User: The target is a methyltransferase family protein from Alphaproteobacteria.

Target sequence: MSGFSADWLALREPFDLKARNAEVETAFENALPAGEVTVLDLASGAGSTVAALDQRLRAGGRSSLSWILTDNDAGLLGHAKDRYANVGTTRVSVRQADLALELERLPFSDVDAVTTSAFLDLVDHRFVERLAGCVIAHRQPFLASLSYDGRTQITPGHAYDTIVVEAVNRHQKTDKGFGAALGPDAADFAIGLFQSAGLTVIRGHSDWLIPPGAAAIQMELISGWRAAAGEMDLAADLLSAWFEDRMRLVGEARLSIRVGHIDFAVMPS

Starting nanobody, numbered sequentially along the chain: QVQLQESGGGLVQAGGSLRLSCAASGNISGLYYMGWYRQAPGKEREFVAAIFTDGITVYADSVKGRFTISRDNAKNTVYLQMNSLKPEDTAVYYCASSDGVYWGQGTQVTVSS

Modelled complex:
Amino acid sequence: MSGFSADWLALREPFDLKARNAEVETAFENALPAGEVTVLDLASGAGSTVAALDQRLRAGGRSSLSWILTDNDAGLLGHAKDRYANVGTTRVSVRQADLALELERLPFSDVDAVTTSAFLDLVDHRFVERLAGCVIAHRQPFLASLSYDGRTQITPGHAYDTIVVEAVNRHQKTDKGFGAALGPDAADFAIGLFQSAGLTVIRGHSDWLIPPGAAAIQMELISGWRAAAGEMDLAADLLSAWFEDRMRLVGEARLSIRVGHIDFAVMPS
Amino acid sequence: QVQLQESGGGLVQAGGSLRLSCAASGNISGLYYMGWYRQAPGKEREFVAAIFTDGITVYADSVKGRFTISRDNAKNTVYLQMNSLKPEDTAVYYCASSDGVYWGQGTQVTVSS
Repeated sequence: MSGFSADWLALREPFDLKARNAEVETAFENALPAGEVTVLDLASGAGSTVAALDQRLRAGGRSSLSWILTDNDAGLLGHAKDRYANVGTTRVSVRQADLALELERLPFSDVDAVTTSAFLDLVDHRFVERLAGCVIAHRQPFLASLSYDGRTQITPGHAYDTIVVEAVNRHQKTDKGFGAALGPDAADFAIGLFQSAGLTVIRGHSDWLIPPGAAAIQMELISGWRAAAGEMDLAADLLSAWFEDRMRLVGEARLSIRVGHIDFAVMPS
Repeated sequence: QVQLQESGGGLVQAGGSLRLSCAASGNISGLYYMGWYRQAPGKEREFVAAIFTDGITVYADSVKGRFTISRDNAKNTVYLQMNSLKPEDTAVYYCASSDGVYWGQGTQVTVSS
């Protein structure tokens, strides 16, 4: 499934960690029980959620904190396991699973909370309905972080930015291995399901703010956006002109990028 | 997986030239750019130059006009021609490629005054 490399995940992680919404994370933390806590992290990749939350959640008076990381990519799970093998009191286990097929077979009944990061925009509405069902049935706090929301801004602007970003947002809704993806609609759709079930949801923005001079991530993003927009039938000469201008500003360290995301936490009732 | 092998570093006097090479091997079919970063002692790694598969080049302002990046597609090799070298160009130069920031082992460039 994953076209994501461990190197890409490492490149983005500092921006992910900085972007995560503190109010939403506090709401999630306050919903956790005292004592021994186990968290199931869905589509964990290389374990960035552990990096974001482990120390903070352990400091909150819990006698133990353990993570079950699940992903379909055994290589990424191997990287995550190695990452945390020699890190103090951090407790991580891994479980390879095809989430599209095996979601309900995951050990929801054995955990106290569920997390996911940078995942819901890749799945379809049926998967989100199934996931919500699992969380509701087990009355679990749920944290979803870094769901793309369609707001991409590049500063200074270019005349073609809007048409490229619109094409990227259409591309976000194509099949990513779970059927036609919700893309920028994912967070709002998921929040609506939980609210319809009578649950309180705390939400907030978690935008990447990518400063001038962050050339590696800027080149990766702009290259990916050109490729995605080309697949959505934007004219090649338009894309080339846009790409050349954007990359010139990357090299000059004059380009800033904002990528909009939403975080939300679901409170069990 | 992509493997990157840098070569061509060394010691040179200010005003001199060096040519760095980076050969890519492994699963290179997904690469859409290769480039160079550098890191001086006690400083953060900084972007130097990149070349994309369609020939577009990108340069940091500090090297524009002095460095030229080029590509030999037959050899899957990228070159950095560094002219008019200055002591502030002294650093370890790292090759990097797309699909994540993959680093070679680095090659030392030292520019004496």

All structures and binding changes here are computed predictions, not measurements.

The first mutant is Y33H/F52W/V101A. The binder's Y33, in CDR1, lies against target M219 and hydrogen-bonds to E220. Its F52, in CDR2, rests on target M219, F243 and M247, and its V101, in CDR3, grazes target D7 and A216. Is binding increased, decreased or unchanged?

Advisor: Decreased, and sharply, in the prediction. H33 keeps the hydrogen bond but loses the packing, W52 retains its contacts and adds a hydrogen bond to target S223, and A101 meets target D7. The lost packing may matter, but no mutation is isolated. The starting design remains the incumbent.

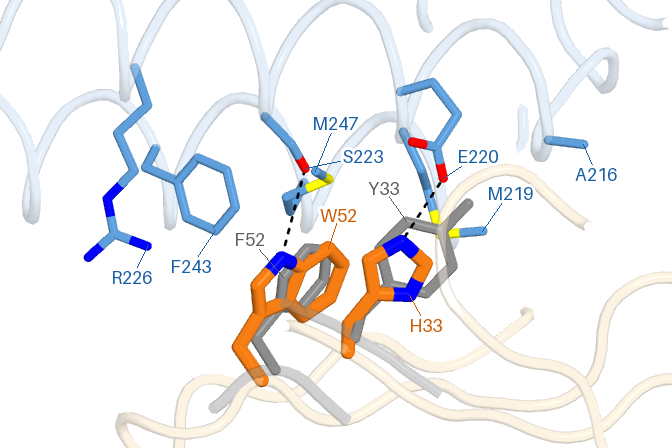
F52W and Y33H near target M219, E220, S223, F243 and M247, with old side chains gray, new ones orange and target residues blue. Here and below, any dashes link polar atoms that lie close in one sampled model; the text counts only contacts that most of the models share.

User: Binder Y33 contacts target M219 and E220, and D54, in CDR2, forms a salt bridge with target R226. If we introduce Y33K/D54G, should we expect improvement?

Advisor: No, expect a steep decline. The nanobody docks differently, with K33 pairing with target D185 and D188, and G54 making no lasting contact. Removing both an aromatic ring and a salt bridge probably undermines the original site.

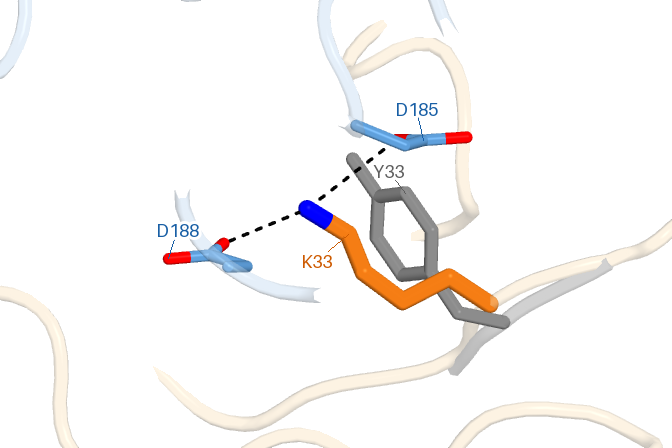
Y33K with target D185 and D188, the old binder superimposed on the new pose.

User: A50, in CDR2, only brushes target M219, as S98, in CDR3, does target E220. True or false: A50M/S98N binds less tightly than the incumbent.

Advisor: True, it is predicted to bind far less tightly. No reliable binding arrangement emerges, so the new contacts are unknown. One or both positions may lack room for a larger side chain.

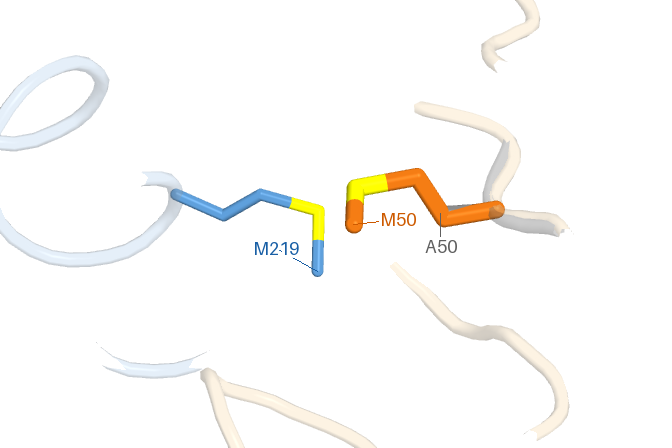
A50M beside target M219, the mutant superimposed on the earlier pose.

User: In CDR1, L31 has no stable target contact, while Y33 leans on target M219 and E220 and hydrogen-bonds to the latter. Should I prioritize L31I/Y33H?

Advisor: Yes, predicted binding rises, and this becomes the incumbent. I31 also makes no stable contact, while H33 keeps the M219 packing and the E220 hydrogen bond. Binder Y32 now presses against target E220, and binder D99 against target D7, despite the shared charge of those aspartates. The smaller histidine ring may let neighbors settle closer, though I31 could contribute by shaping the loop.

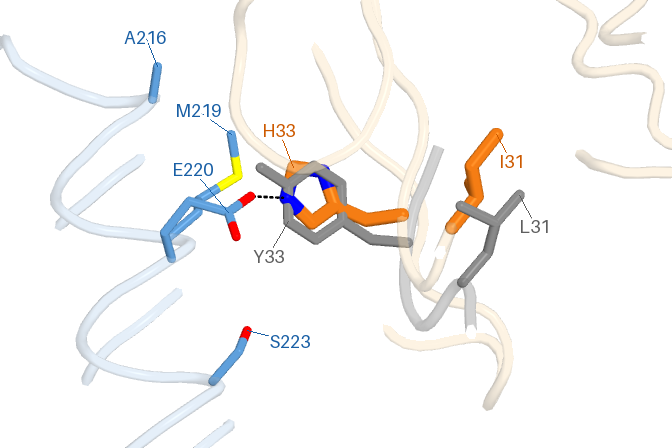
Y33H and L31I with target A216, M219, E220 and S223.

User: Binder H33 engages target M219 and E220. Y59, in CDR2, skims target G251 and E252, and G100, in CDR3, skims target A216. How would you classify the effect of H33A/Y59V/G100N?

Advisor: Predicted binding is greatly decreased, and the nanobody cannot be placed with confidence. Alanine offers neither histidine's ring nor its hydrogen bond, a plausible cause, although the other mutations may share the blame.

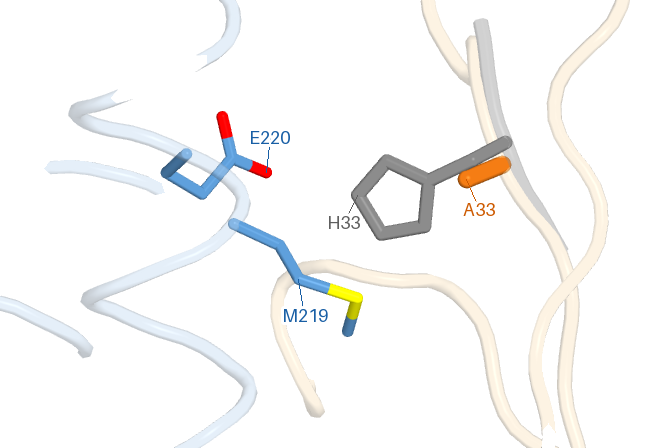
H33A with target M219 and E220.

User: Binder F52 covers target M219, F243 and M247, and binder D54 pairs with target R226. Should we expect F52L/D54S to improve binding?

Advisor: No, expect a large decline, with no dependable model of the complex. Leucine probably covers the hydrophobic patch less fully, and serine has no charge to offer the arginine.

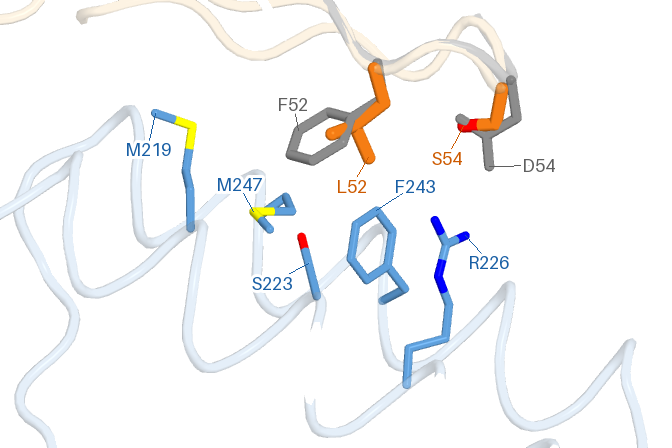
F52L and D54S near target M219, R226, F243 and M247, the mutant superimposed on the earlier pose.

User: Y32, in CDR1, lies against target E220 and S223 and hydrogen-bonds to E220, while binder F52 occupies the hydrophobic patch. True or false: Y32H/F52W binds less tightly than the incumbent.

Advisor: True, modelled binding is much weaker. W52 keeps the patch and again hydrogen-bonds to target S223, but H32 makes no lasting contact. Binder H33 also comes off target M219, and binder D99 off target D7. Both tryptophan mutants lose packing at position 33, so the bulkier ring may displace CDR1, though neither tests it alone.

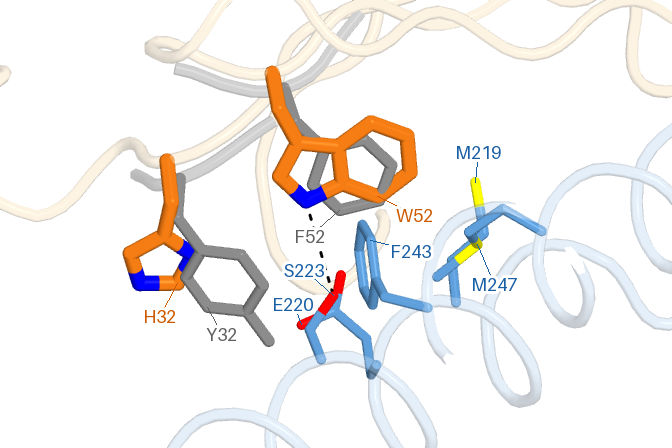
F52W and Y32H with target M219, E220, S223, F243 and M247.

User: Binder Y32 contacts target E220 and S223, and I56, in CDR2, sits against target F243 and E244. Does Y32W/I56Y deserve priority?

Advisor: No, deprioritize it; predicted binding falls a long way, and the docking is uncertain. Tryptophan lacks tyrosine's hydroxyl, and two enlarged side chains may crowd the target's helices.

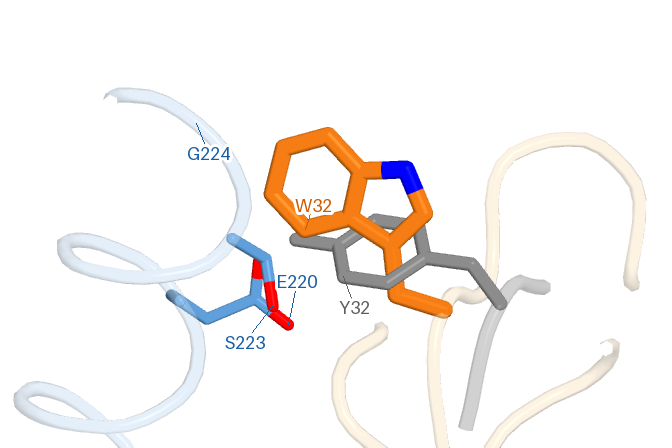
Y32W with target E220, S223 and G224.

User: Binder H33 rests on target M219 and hydrogen-bonds to E220, and binder V101 touches target D7. Does H33F/V101L leave binding increased, decreased or unchanged?

Advisor: Decreased, by a wide predicted margin. F33 lies against M219 and E220 but cannot supply the hydrogen bond, and L101 hardly reaches D7. Binder Y32 and D99 also lose their packing against target E220 and D7, respectively. This suggests that position 33 needs a polar group as well as a ring, although L101 may contribute.

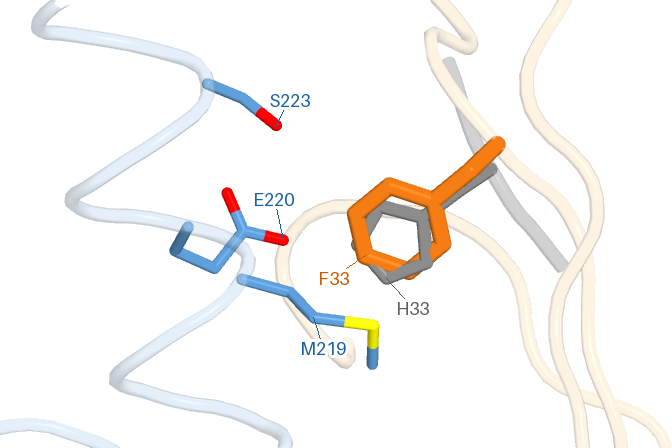
H33F with target M219, E220 and S223.

User: Binder H33 meets target M219 and E220, and binder S98 just grazes E220. If we introduce H33Y/S98L, should the binder improve?

Advisor: No, expect a severe decline, without a trustworthy binding geometry. Tyrosine at 33 fits in the starting design, so suspicion falls mainly on L98, which may be too bulky or too nonpolar beside the target's glutamate.

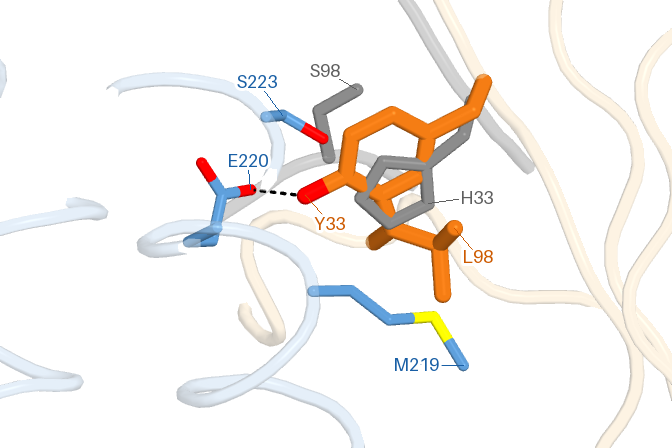
H33Y and S98L with target M219, E220 and S223.

User: Binder I56 rests on target F243 and E244. Binder Y59 lightly touches target G251 and E252, as binder S98 does target E220. True or false: I56L/Y59L/S98R binds less tightly than the incumbent.

Advisor: True, far less tightly by prediction, and no convincing complex forms. Arginine might seem a natural partner for E220, yet every mutant so far that enlarges S98 fares badly. Space may be limiting there, though each carries other mutations.

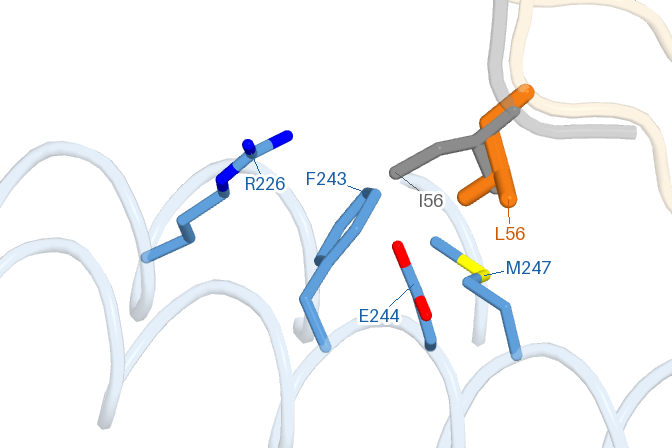
I56L with target R226, F243, E244 and M247.

User: Binder I56 contacts target F243 and E244. D99, in CDR3, touches target D7 and hydrogen-bonds through its backbone to target E220, bringing its negative charge near both acids. Should I prioritize I56A/D99S?

Advisor: No, computed binding falls. S99 keeps the backbone bond and removes the charge conflict but loses the D7 contact, while A56 scarcely reaches F243. The lost packing probably outweighs any electrostatic relief.

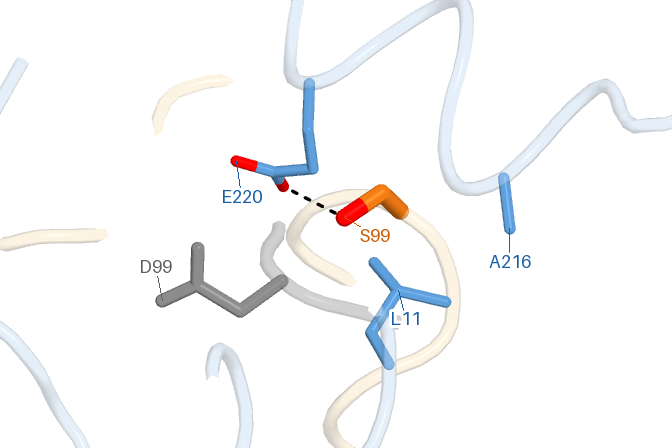
D99S near target L11, A216 and E220, the old binder superimposed on the new pose.

User: In the incumbent, A50 sits against target M219, F52 covers target M219, F243 and M247, and Y59 brushes target G251 and E252. Classify the effect of A50V/F52S/Y59W.

Advisor: Predicted binding is heavily decreased, with no well-defined placement on the target. Small, polar serine likely leaves the hydrophobic patch uncovered, and the two larger substitutions may add strain.

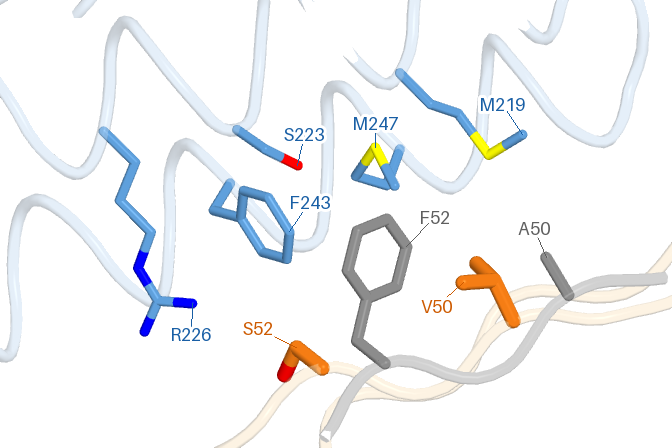
F52S and A50V with target M219, F243 and M247.

User: Binder Y32 engages target E220 and S223, binder F52 fills the hydrophobic patch, and Y102, in CDR3, leans on target D7. Should we expect a gain from Y32H/F52D/Y102L?

Advisor: No, expect a major loss. The complex is too uncertain to read contacts from. Burying aspartate against nonpolar side chains is probably costly, and replacing both tyrosines may remove further support.

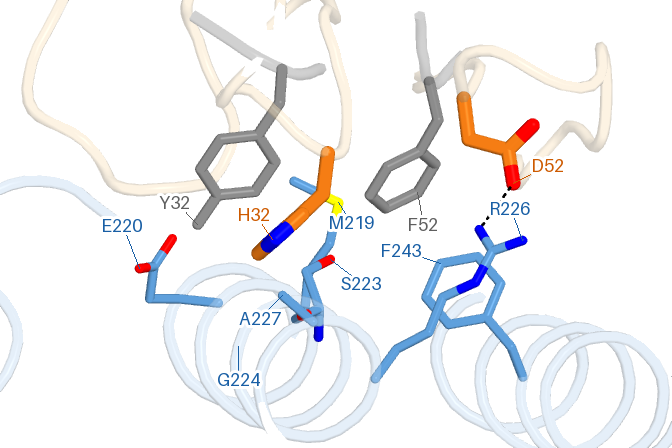
F52D and Y32H with target M219, E220, S223, R226 and F243.

User: Binder D99 touches target D7 and bonds through its backbone to target E220, while binder G100 hardly meets target A216. True or false: D99F/G100L binds less tightly than the incumbent.

Advisor: False; it is predicted to bind more tightly and becomes the incumbent. F99 keeps the backbone bond and lies against target D7, W8 and E220, while L100 settles onto A216. Binder Y32 loses its E220 packing, and binder Y102 its D7 contact. Like serine, phenylalanine removes the repulsion, but this pair also adds nonpolar contact, which probably helps explain the gain.

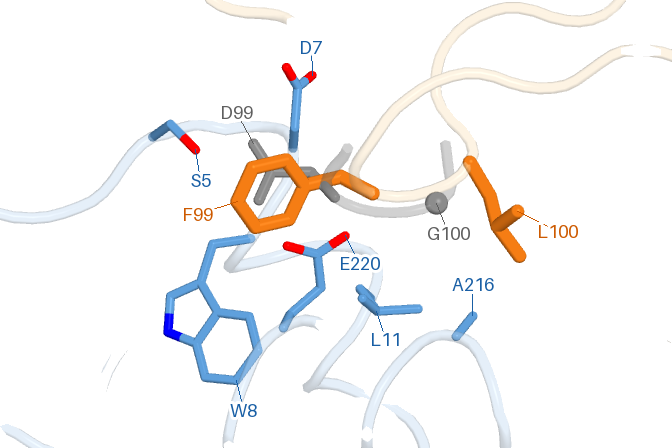
D99F and G100L with target D7, W8, L11, A216 and E220.

User: Binder Y32 hydrogen-bonds to target E220 and rests on S223, while binder Y59 skims target G251 and E252. Is Y32E/Y59H worth prioritizing?

Advisor: No, deprioritize it; predicted binding falls. E32 hydrogen-bonds to S223 and forms a salt bridge with target R226, H59 grazes G251, and the nanobody shifts. In its framework, Y37 and F47 gain packing against target A216 and R45 pairs with target D7, but D61 and K64 lose target E252. The new contacts apparently fail to repay the lost Y32 hydrogen bond and K64 salt bridge.

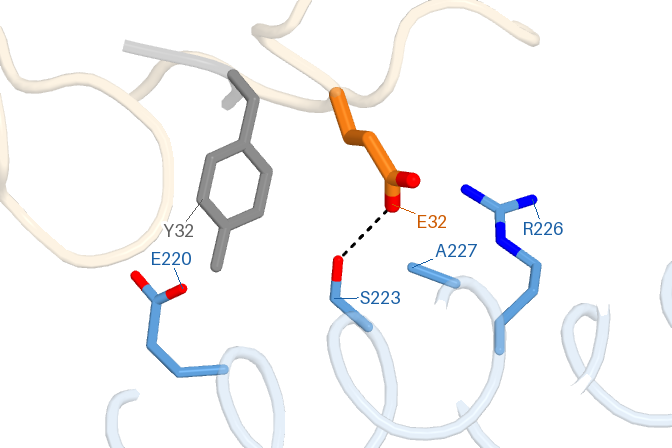
Y32E with target E220, S223, R226 and A227.

User: Binder D54 pairs with target R226, binder I56 lies against target F243 and E244, and binder V101 touches target D7. With D54E/I56V/V101A, is binding increased, decreased or unchanged?

Advisor: Increased, according to the prediction, so all three mutations join the incumbent. Each new residue keeps the same partners, so the contacts do not explain the gain. Glutamate's longer reach or the two trimmed side chains may allow a more relaxed fit.

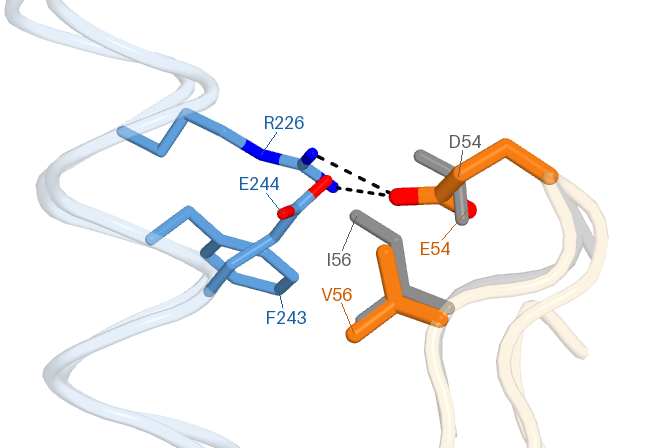
I56V and D54E with target R226, F243 and E244.

User: Which design is best overall, and what does this target want from a binder?

Advisor: The best carries L31I/Y33H/D54E/I56V/D99F/G100L/V101A. It has a confidently modelled interface and is predicted to bind far better than the start.

Its sequence is: QVQLQESGGGLVQAGGSLRLSCAASGNISGIYHMGWYRQAPGKEREFVAAIFTEGVTVYADSVKGRFTISRDNAKNTVYLQMNSLKPEDTAVYYCASSFLAYWGQGTQVTVSS

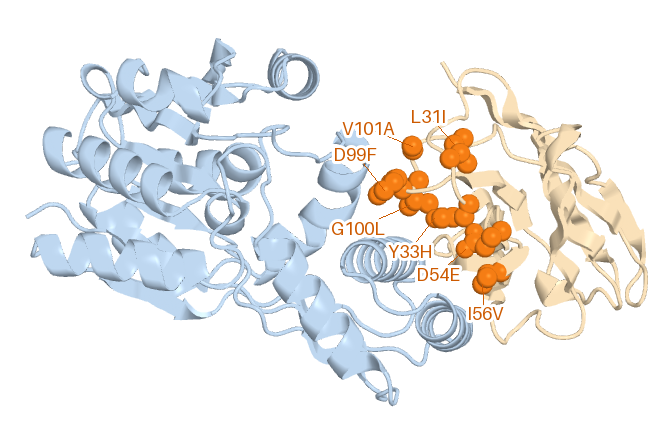
The whole final complex, with the target pale blue, the binder pale orange and side chains that differ from the start as orange spheres.

The predictions favor a hydrophobic center, with binder F52 on target M219, F243 and M247, supported by binder F47, a small A50 and V58. Binder position 56 suits valine or isoleucine against target F243 and E244.

Around that center they favor polar partners: hydrogen-bonding rings, Y32 and H33, for target E220, an acid at 54 for target R226, and framework K64 for target E252. In CDR3 they favor nonpolar residues, with F99 against target D7, W8 and E220, L100 against target L11 and A216, and a compact residue at 101 beside target D7.

Since the mutations come in groups, the warnings are inferences. The predictions discourage replacing Y32 or F52, removing the ring or hydrogen bond at 33, neutralizing 54, enlarging A50 or S98, and keeping a negative charge at 99 where a nonpolar ring can fill the space.